Variants of an antibody Fv against tRNA_anti-like

Our target is tRNA_anti-like from Methylophilus: MMTLQHYRCGLAVGLLTLGLAGCDQAPETENARDNTRLEEQAPLETTASEIAKEYADNAVAADNKFKDRTFNVSGTIVDVNKNAINEPFVSLQGGVDATKEPQFAFIVSDREKAFKLKPGQHIKLQCKGLGDLAEAPMAGECKVLE

We start from this Fv, with its heavy (H:) and light (L:) chains each numbered sequentially: VH: QVQLQESGPGLVKPSETLSLTCTVSGFSVSSYYLHWVRQAPGKGLEWLGVIDYEGNTKYNTPFTSRLTISVDTSKNQFSLKLSSVTAADTAVYYCARNEIFVIDHWGQGTLVTVSS VL: EIVLTQSPDFQSVTPKEKVTITCRASQSVKFFLHWYQQKPDQSPKLLIKHIDALESGIPSRFSGSGSGTDFTLTINSLEAEDAATYYCQQSQSNPLTFGQGTKLEIK

In silico complex, binder last:
Amino acid sequence: MMTLQHYRCGLAVGLLTLGLAGCDQAPETENARDNTRLEEQAPLETTASEIAKEYADNAVAADNKFKDRTFNVSGTIVDVNKNAINEPFVSLQGGVDATKEPQFAFIVSDREKAFKLKPGQHIKLQCKGLGDLAEAPMAGECKVLE
Amino acid sequence: QVQLQESGPGLVKPSETLSLTCTVSGFSVSSYYLHWVRQAPGKGLEWLGVIDYEGNTKYNTPFTSRLTISVDTSKNQFSLKLSSVTAADTAVYYCARNEIFVIDHWGQGTLVTVSS
Amino acid sequence: EIVLTQSPDFQSVTPKEKVTITCRASQSVKFFLHWYQQKPDQSPKLLIKHIDALESGIPSRFSGSGSGTDFTLTINSLEAEDAATYYCQQSQSNPLTFGQGTKLEIK
């Protein structure tokens, strides 16, 4: 079924039905505004498998979309890991093969939440993109959203 | 603005304990992993160790028996003690902050000379 | 322990030239490879984090690339102020290690 909503005002102007009438530009400032502009500032929503597919398809285009940008990502945890100094990170299921699972590093304030995570849990994170390593997407500054 | 500043004696006698404090501003020691790194004159960088806000530490292998890193959250400081020093411990000592898997800010460094 | 070997140890360079510094890791460091600049009598400064992410405030003439064990720092049009020692560093595996450094001097 084709949708009749002005979904595309969402990229510059993401509107509820009422907010479609208020879609006149895509300002980047976060000043106090009417309610119709709050949705234009929501982070991009994606999944671990979608971001992995995008990086596998065209890493340059994927970098333009995700790298240095805040986004929300959901997926099922494959592994909970830590680096040399016990900074936690997780891999989420969705890589184009098992060696390319997307990797997500946590902000320090969520470290304790990260250590309680287990393989098999479904989670949602808000992260900042770091690009990819050989088609495995990377992101950091992640906060657990549930 | 993020700042780190090392302080402590610039001269230490052999066999004594080198003791330094890092005072930070613009962030809380309780929110970051905190490193000590040193550099002997004319040489490269050598990682000494790291501490988190709960006092958990990791030390570079040669220093595990002589190095203590501690944090004082109430003073927004962390410190280094290196015992039984020799001339080989003469170096500029840096404190540093870690964010997202990388050291992103360094103190200005303080030279400690070990000499009789 | 992961050994990082930089090349060259030293290079005398002319302004406006392209400069390439390499870092080879004895084992994979995944994306945990970073580059620091240290000017004479100064503390190190983060240039590039996670292989290729330029730190805020660093000029765009600097770039990083590589994967796994082989990494490159590039200065596309050298400025006189870029005379410094450059270090790669890995945070994949304890202990954290630095490369031995690459010193750039201006001719």

Every structure and every effect on binding here is computed rather than measured.

The first trial changes H:lysine 58 to leucine, in CDR-H2, where the lysine hydrogen-bonds to the backbone of target Ala84. The predicted effect is positive, and this variant becomes the parent sequence, on which we build until another beats it. Leucine gives up the bond and rests against target Ile85, while L:Asn94 comes to touch Ala84. A hydrophobic neighbour probably suits that isoleucine better than a charged one.

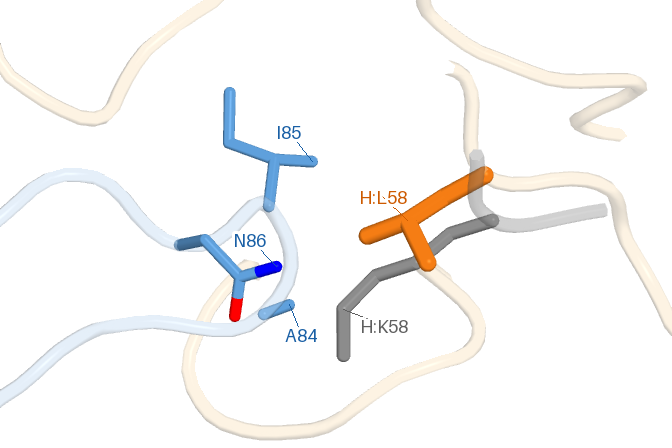
H:Lysine 58 to leucine beside target Ala84, Ile85 and Asn86, with the old side chain gray, the new one orange and target residues blue. The close-ups each come from a single predicted structure, whose polar contacts are dashed; the text counts only contacts that most of the models share.

Next we change L:phenylalanine 31 to serine and L:asparagine 94 to leucine. The phenylalanine, in CDR-L1, lies against target Gln103, Leu133 and Met138, and the asparagine, in CDR-L3, against Ala84. Predicted affinity is lower, so we keep neither. Leucine still reaches Ala84, but serine finds no lasting partner. L:Phe32 also loses target Asn83 and Phe89, and L:Gln92 its backbone bond to Ala84. Removing the ring may loosen this whole side, though we cannot separate the two changes.

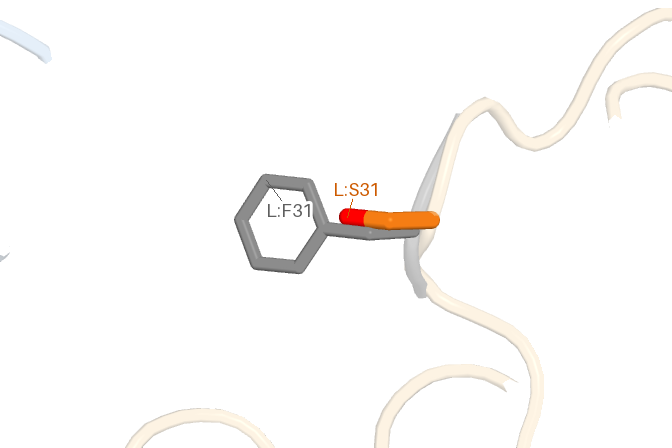
L:Phenylalanine 31 to serine, with the old binder laid onto the new pose and no target residue near enough to draw.

The third trial takes H:glutamate 99 to tyrosine and L:aspartate 52 to serine. The glutamate, in CDR-H3, sits near target Glu141, and the aspartate, in CDR-L2, grazes target Asp132. The pair is predicted to boost binding greatly, and both enter the parent sequence. Tyrosine lies against Glu141 and hydrogen-bonds to it, serine brushes target Leu133, and L:Asn94 slips off Ala84. Each change removes an acid from beside a target acid, so relief of repulsion is a plausible reason, along with the new bond.

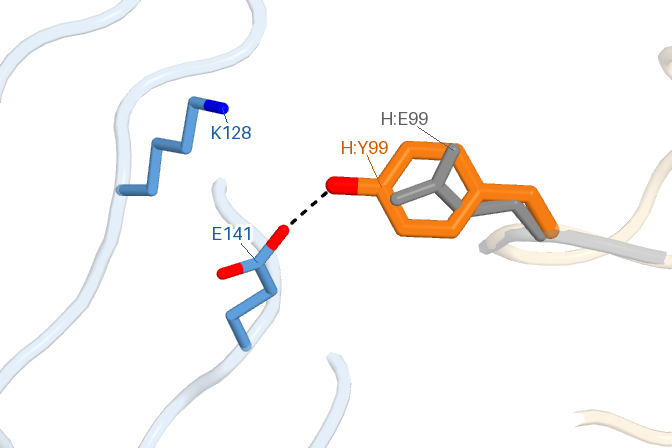
H:Glutamate 99 to tyrosine, with target Lys128 and Glu141.

Now consider H:phenylalanine 101 to leucine with L:lysine 30 to serine. This CDR-H3 ring touches target Asn83, Glu87, Phe89 and Ala105, and its backbone bonds to Glu87. The lysine, in CDR-L1, only skims target Asn81. Here the predicted effect is negative, and the parent sequence stands. Leucine keeps all the same partners, while serine has no stable one, so the contacts hardly explain the result. Perhaps a broad, flat ring fills this site more closely.

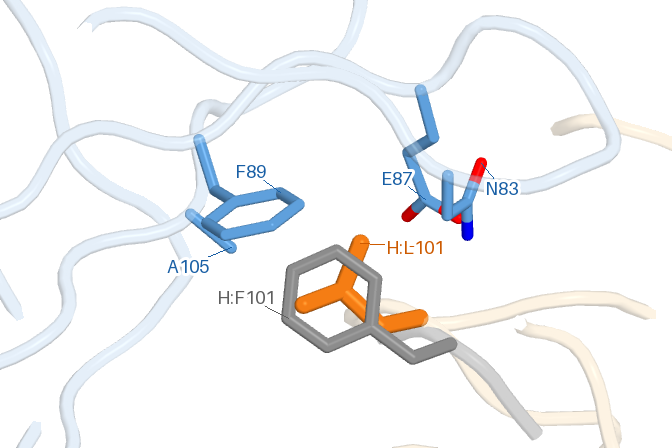
H:Phenylalanine 101 to leucine among target Asn83, Glu87, Phe89 and Ala105.

The fifth trial combines H:histidine 35 to phenylalanine with H:tyrosine 53 to glutamate. The histidine, in CDR-H1, touches target Ile85. The tyrosine, in CDR-H2, leans on target Val108 and bonds to its backbone. Together the changes are predicted to diminish binding, and we drop them. Phenylalanine still meets Ile85, and glutamate stays on Val108, trading the hydrogen bond for a salt bridge to target Arg111. The larger ring may fit poorly, or the bridge may not repay the cost of stripping water from a charge.

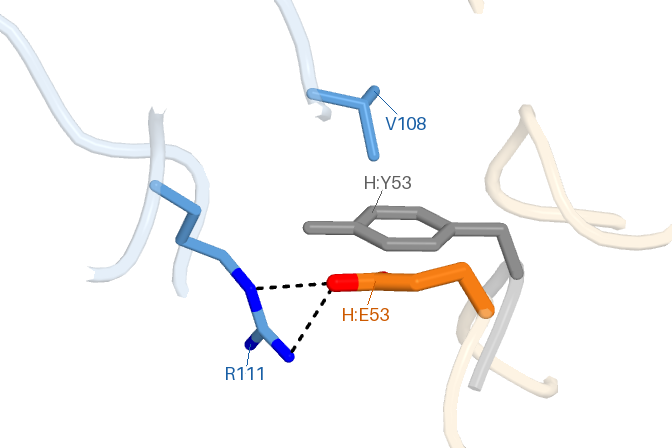
H:Tyrosine 53 to glutamate, with target Val108 and Arg111.

We then change H:leucine 58 to isoleucine, where the leucine touches target Ile85. Predicted affinity is about the same, and leucine stays. Isoleucine makes the same contact, which suggests that hydrophobic character matters more here than the branching of the side chain.

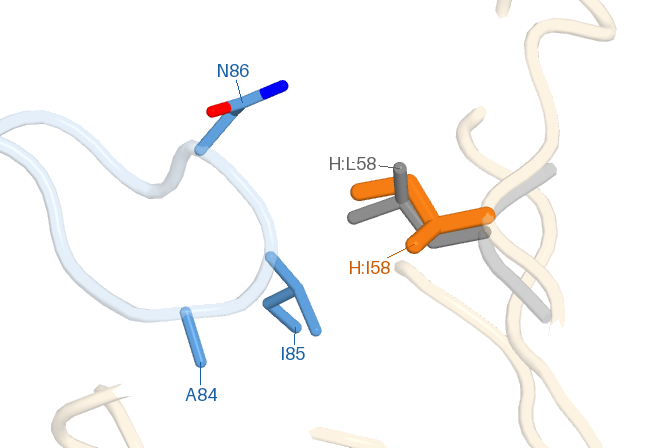
H:Leucine 58 to isoleucine beside target Ala84, Ile85 and Asn86.

In the same loop we try H:glutamate 54 to tyrosine. The glutamate forms a salt bridge with target Arg111 but also lies near target Glu112. The predicted effect is neutral, so the parent sequence is unchanged. Tyrosine makes only glancing contact with either residue. Losing an attraction and a repulsion together may roughly cancel.

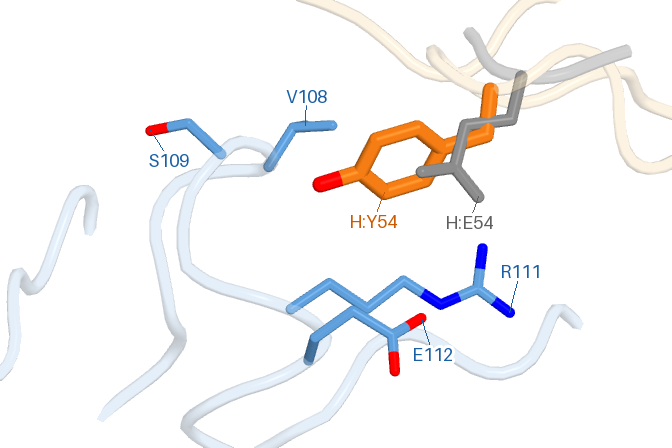
H:Glutamate 54 to tyrosine, with target Val108, Ser109, Arg111 and Glu112.

The eighth trial is H:serine 30 to arginine, at a CDR-H1 position with no regular partner on the target. Predicted affinity hardly moves, and we keep serine. Even the long arginine only just reaches target Val108, so this position probably lies too far out to contribute much.

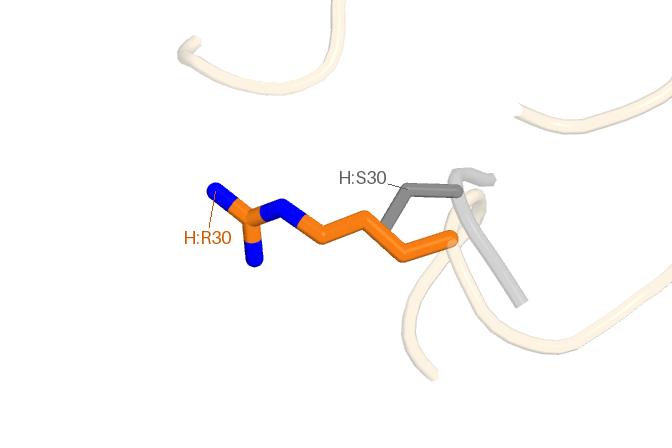
H:Serine 30 to arginine, with no target residue near enough to draw.

Back in CDR-H3, we change H:asparagine 98 to glycine. The asparagine sits against target Ile85 and hydrogen-bonds to target Glu87. Predicted affinity is far lower, and the change is discarded. This variant cannot be placed reliably on the target, so we have no new contacts to read. Glycine removes the side chain and adds flexibility, and either could unsettle the loop.

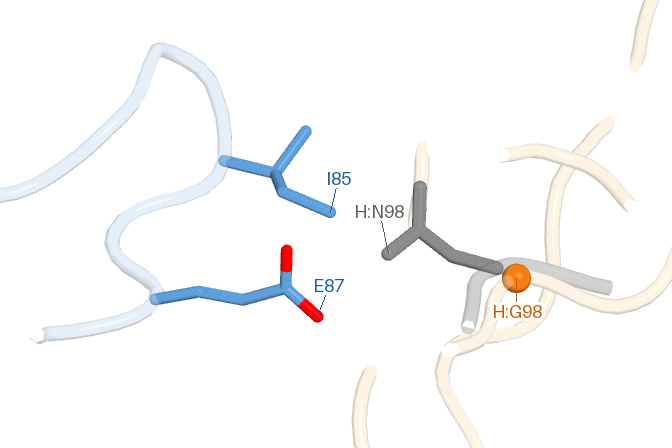
H:Asparagine 98 to glycine, with target Ile85 and Glu87.

What about H:asparagine 98 to methionine, starting from those same contacts with Ile85 and Glu87? The predicted effect is strongly negative, and asparagine remains. Methionine preserves the contact with Ile85 but makes no bond to Glu87. Taken with glycine, this suggests that filling the space is not enough, and that the site favors a compact polar group able to donate a hydrogen bond.

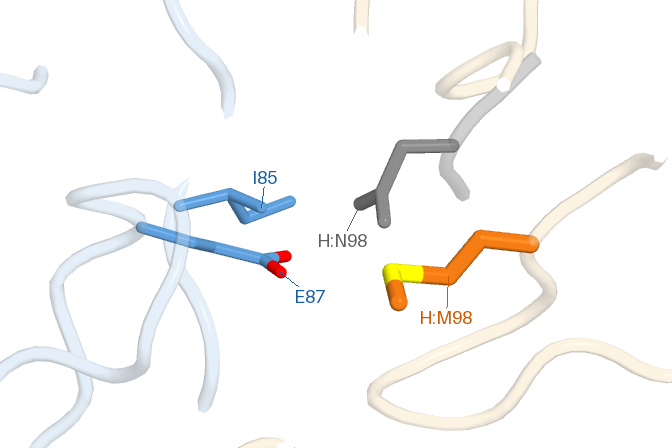
H:Asparagine 98 to methionine, with target Ile85 and Glu87.

In CDR-L1 we now pair L:phenylalanine 31 to asparagine with L:phenylalanine 32 to valine. In the parent sequence, the first ring touches target Phe89, Gln103, Leu133 and Met138, and the second Asn83 and Phe89. This is predicted to diminish binding sharply, so both rings stay. Asparagine holds only Leu133, and valine has no persistent contact. Although L:Leu96 gains target Ile85, L:Ser91 and L:Gln92 lose their backbone bonds to target Ala84. As in the second trial, the aromatic surface seems to help hold CDR-L3 in place too.

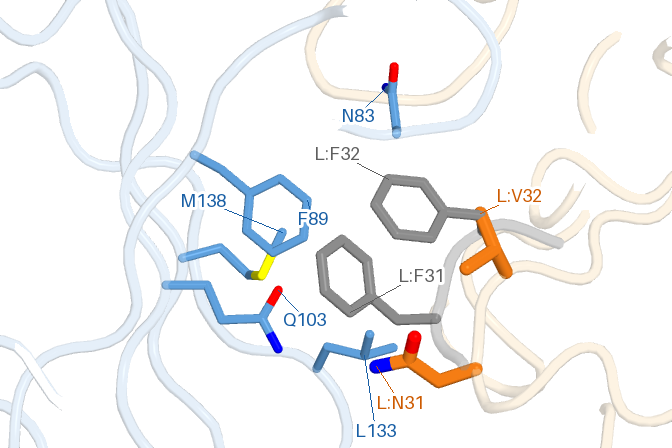
L:Phenylalanine 31 to asparagine and L:phenylalanine 32 to valine, with target Asn83, Phe89, Gln103, Leu133 and Met138.

The twelfth trial changes H:asparagine 98 to isoleucine and H:tyrosine 99 to arginine. The asparagine engages target Ile85 and Glu87, and the tyrosine target Glu141. Predicted affinity is much lower, and neither change is carried forward. No trustworthy bound arrangement emerges. Arginine could in principle pair with Glu141, but isoleucine's side chain cannot bond to Glu87. Given the other substitutions at H:98, losing asparagine could account for the result, so we learn little about arginine.

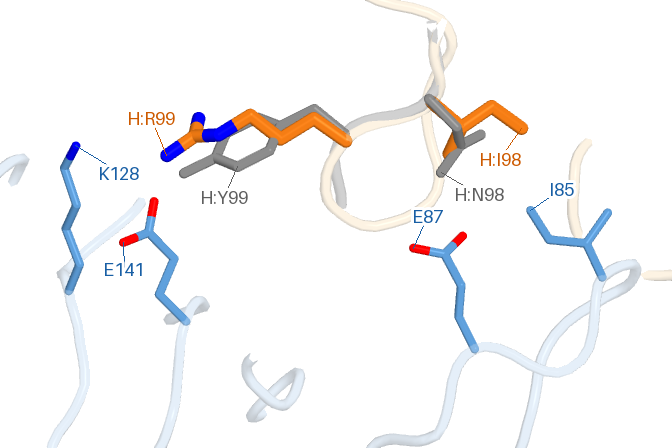
H:Asparagine 98 to isoleucine and H:tyrosine 99 to arginine, laid onto the parent's pose, with target Ile85, Glu87, Lys128 and Glu141.

Next come H:tyrosine 53 to isoleucine and L:glutamine 92 to tyrosine. H:Tyr53 touches target Val108 and bonds to its backbone, while L:Gln92 bonds backbone to backbone with target Ala84. Predicted binding is essentially unchanged, and we stay with the parent sequence. Isoleucine keeps the Val108 contact without the hydrogen bond, hinting that this bond is dispensable. The bond at L:92 survives, presumably because it does not involve the side chain.

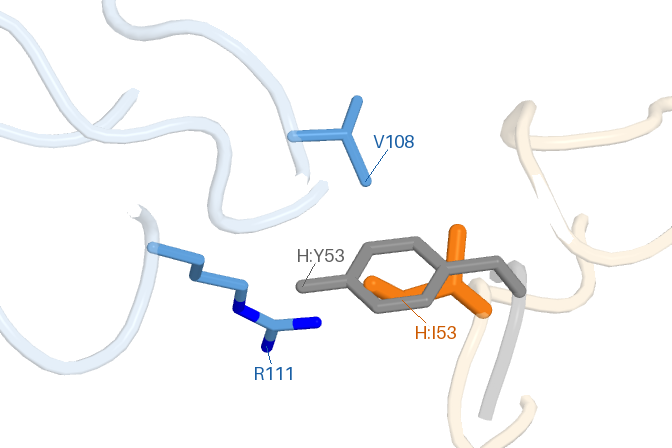
H:Tyrosine 53 to isoleucine, with target Val108 and Arg111.

Now we take H:tyrosine 53 to glycine and L:leucine 96 to proline. The tyrosine again starts on target Val108, and the leucine, in CDR-L3, lightly brushes target Ala84 and Ile85. Predicted affinity is higher, and both changes join the parent sequence. Glycine makes no lasting contact, but proline settles against Ala84 and Ile85, and L:Asn94 bonds to the Ala84 backbone. Target Arg111 loses its salt bridge to H:Asp52 and now rests against H:Tyr33 instead of hydrogen-bonding to it, while L:Phe31 leaves target Phe89. A closer fit around Ala84 and Ile85 may outweigh these losses, though neither change is tested alone.

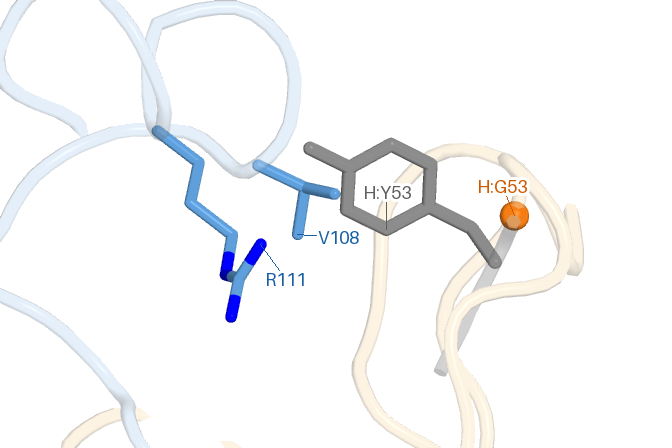
H:Tyrosine 53 to glycine, with target Val108 and Arg111.

That variant is the best of the series, with predicted affinity far higher than at the start and a confidently modelled interface. It carries H:Gly53, H:Leu58, H:Tyr99, L:Ser52 and L:Pro96: VH: QVQLQESGPGLVKPSETLSLTCTVSGFSVSSYYLHWVRQAPGKGLEWLGVIDGEGNTLYNTPFTSRLTISVDTSKNQFSLKLSSVTAADTAVYYCARNYIFVIDHWGQGTLVTVSS VL: EIVLTQSPDFQSVTPKEKVTITCRASQSVKFFLHWYQQKPDQSPKLLIKHISALESGIPSRFSGSGSGTDFTLTINSLEAEDAATYYCQQSQSNPPTFGQGTKLEIK

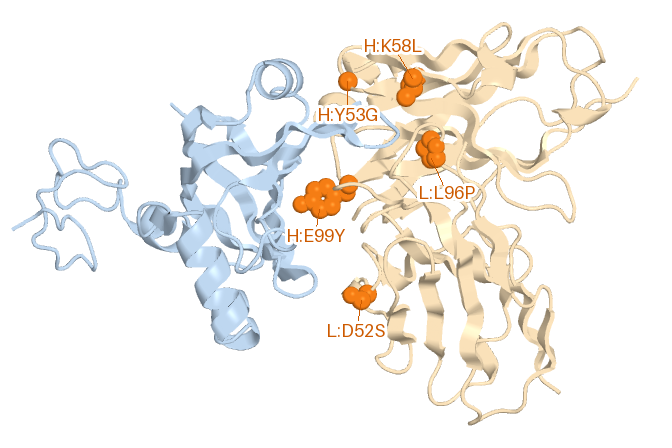
The final complex, with the target pale blue, the binder pale orange and side chains that differ from the start as orange spheres.

So what does this target want? The predictions favor a close grip on its Ala84, Ile85 and Glu87. Ile85 is surrounded by H:Tyr33, H:His35, H:Val50, L:Pro96 and an aliphatic side chain at H:58, while CDR-L3 hydrogen-bonds to the backbone of Ala84. Glu87 takes bonds from the CDR-H3 backbone and from the small polar H:Asn98, for which no tested replacement serves.

With the caution that paired changes require, the predictions also favor aromatic rings at H:101, L:31 and L:32, over the target surface around Phe89, Leu133 and Met138, and a neutral hydrogen-bonding residue such as tyrosine at H:99, facing target Glu141. There appears to be more freedom at H:30, H:53, H:54 and L:92. What they advise against is placing acids beside target acids, shrinking those rings, and assuming that an added salt bridge makes a better design.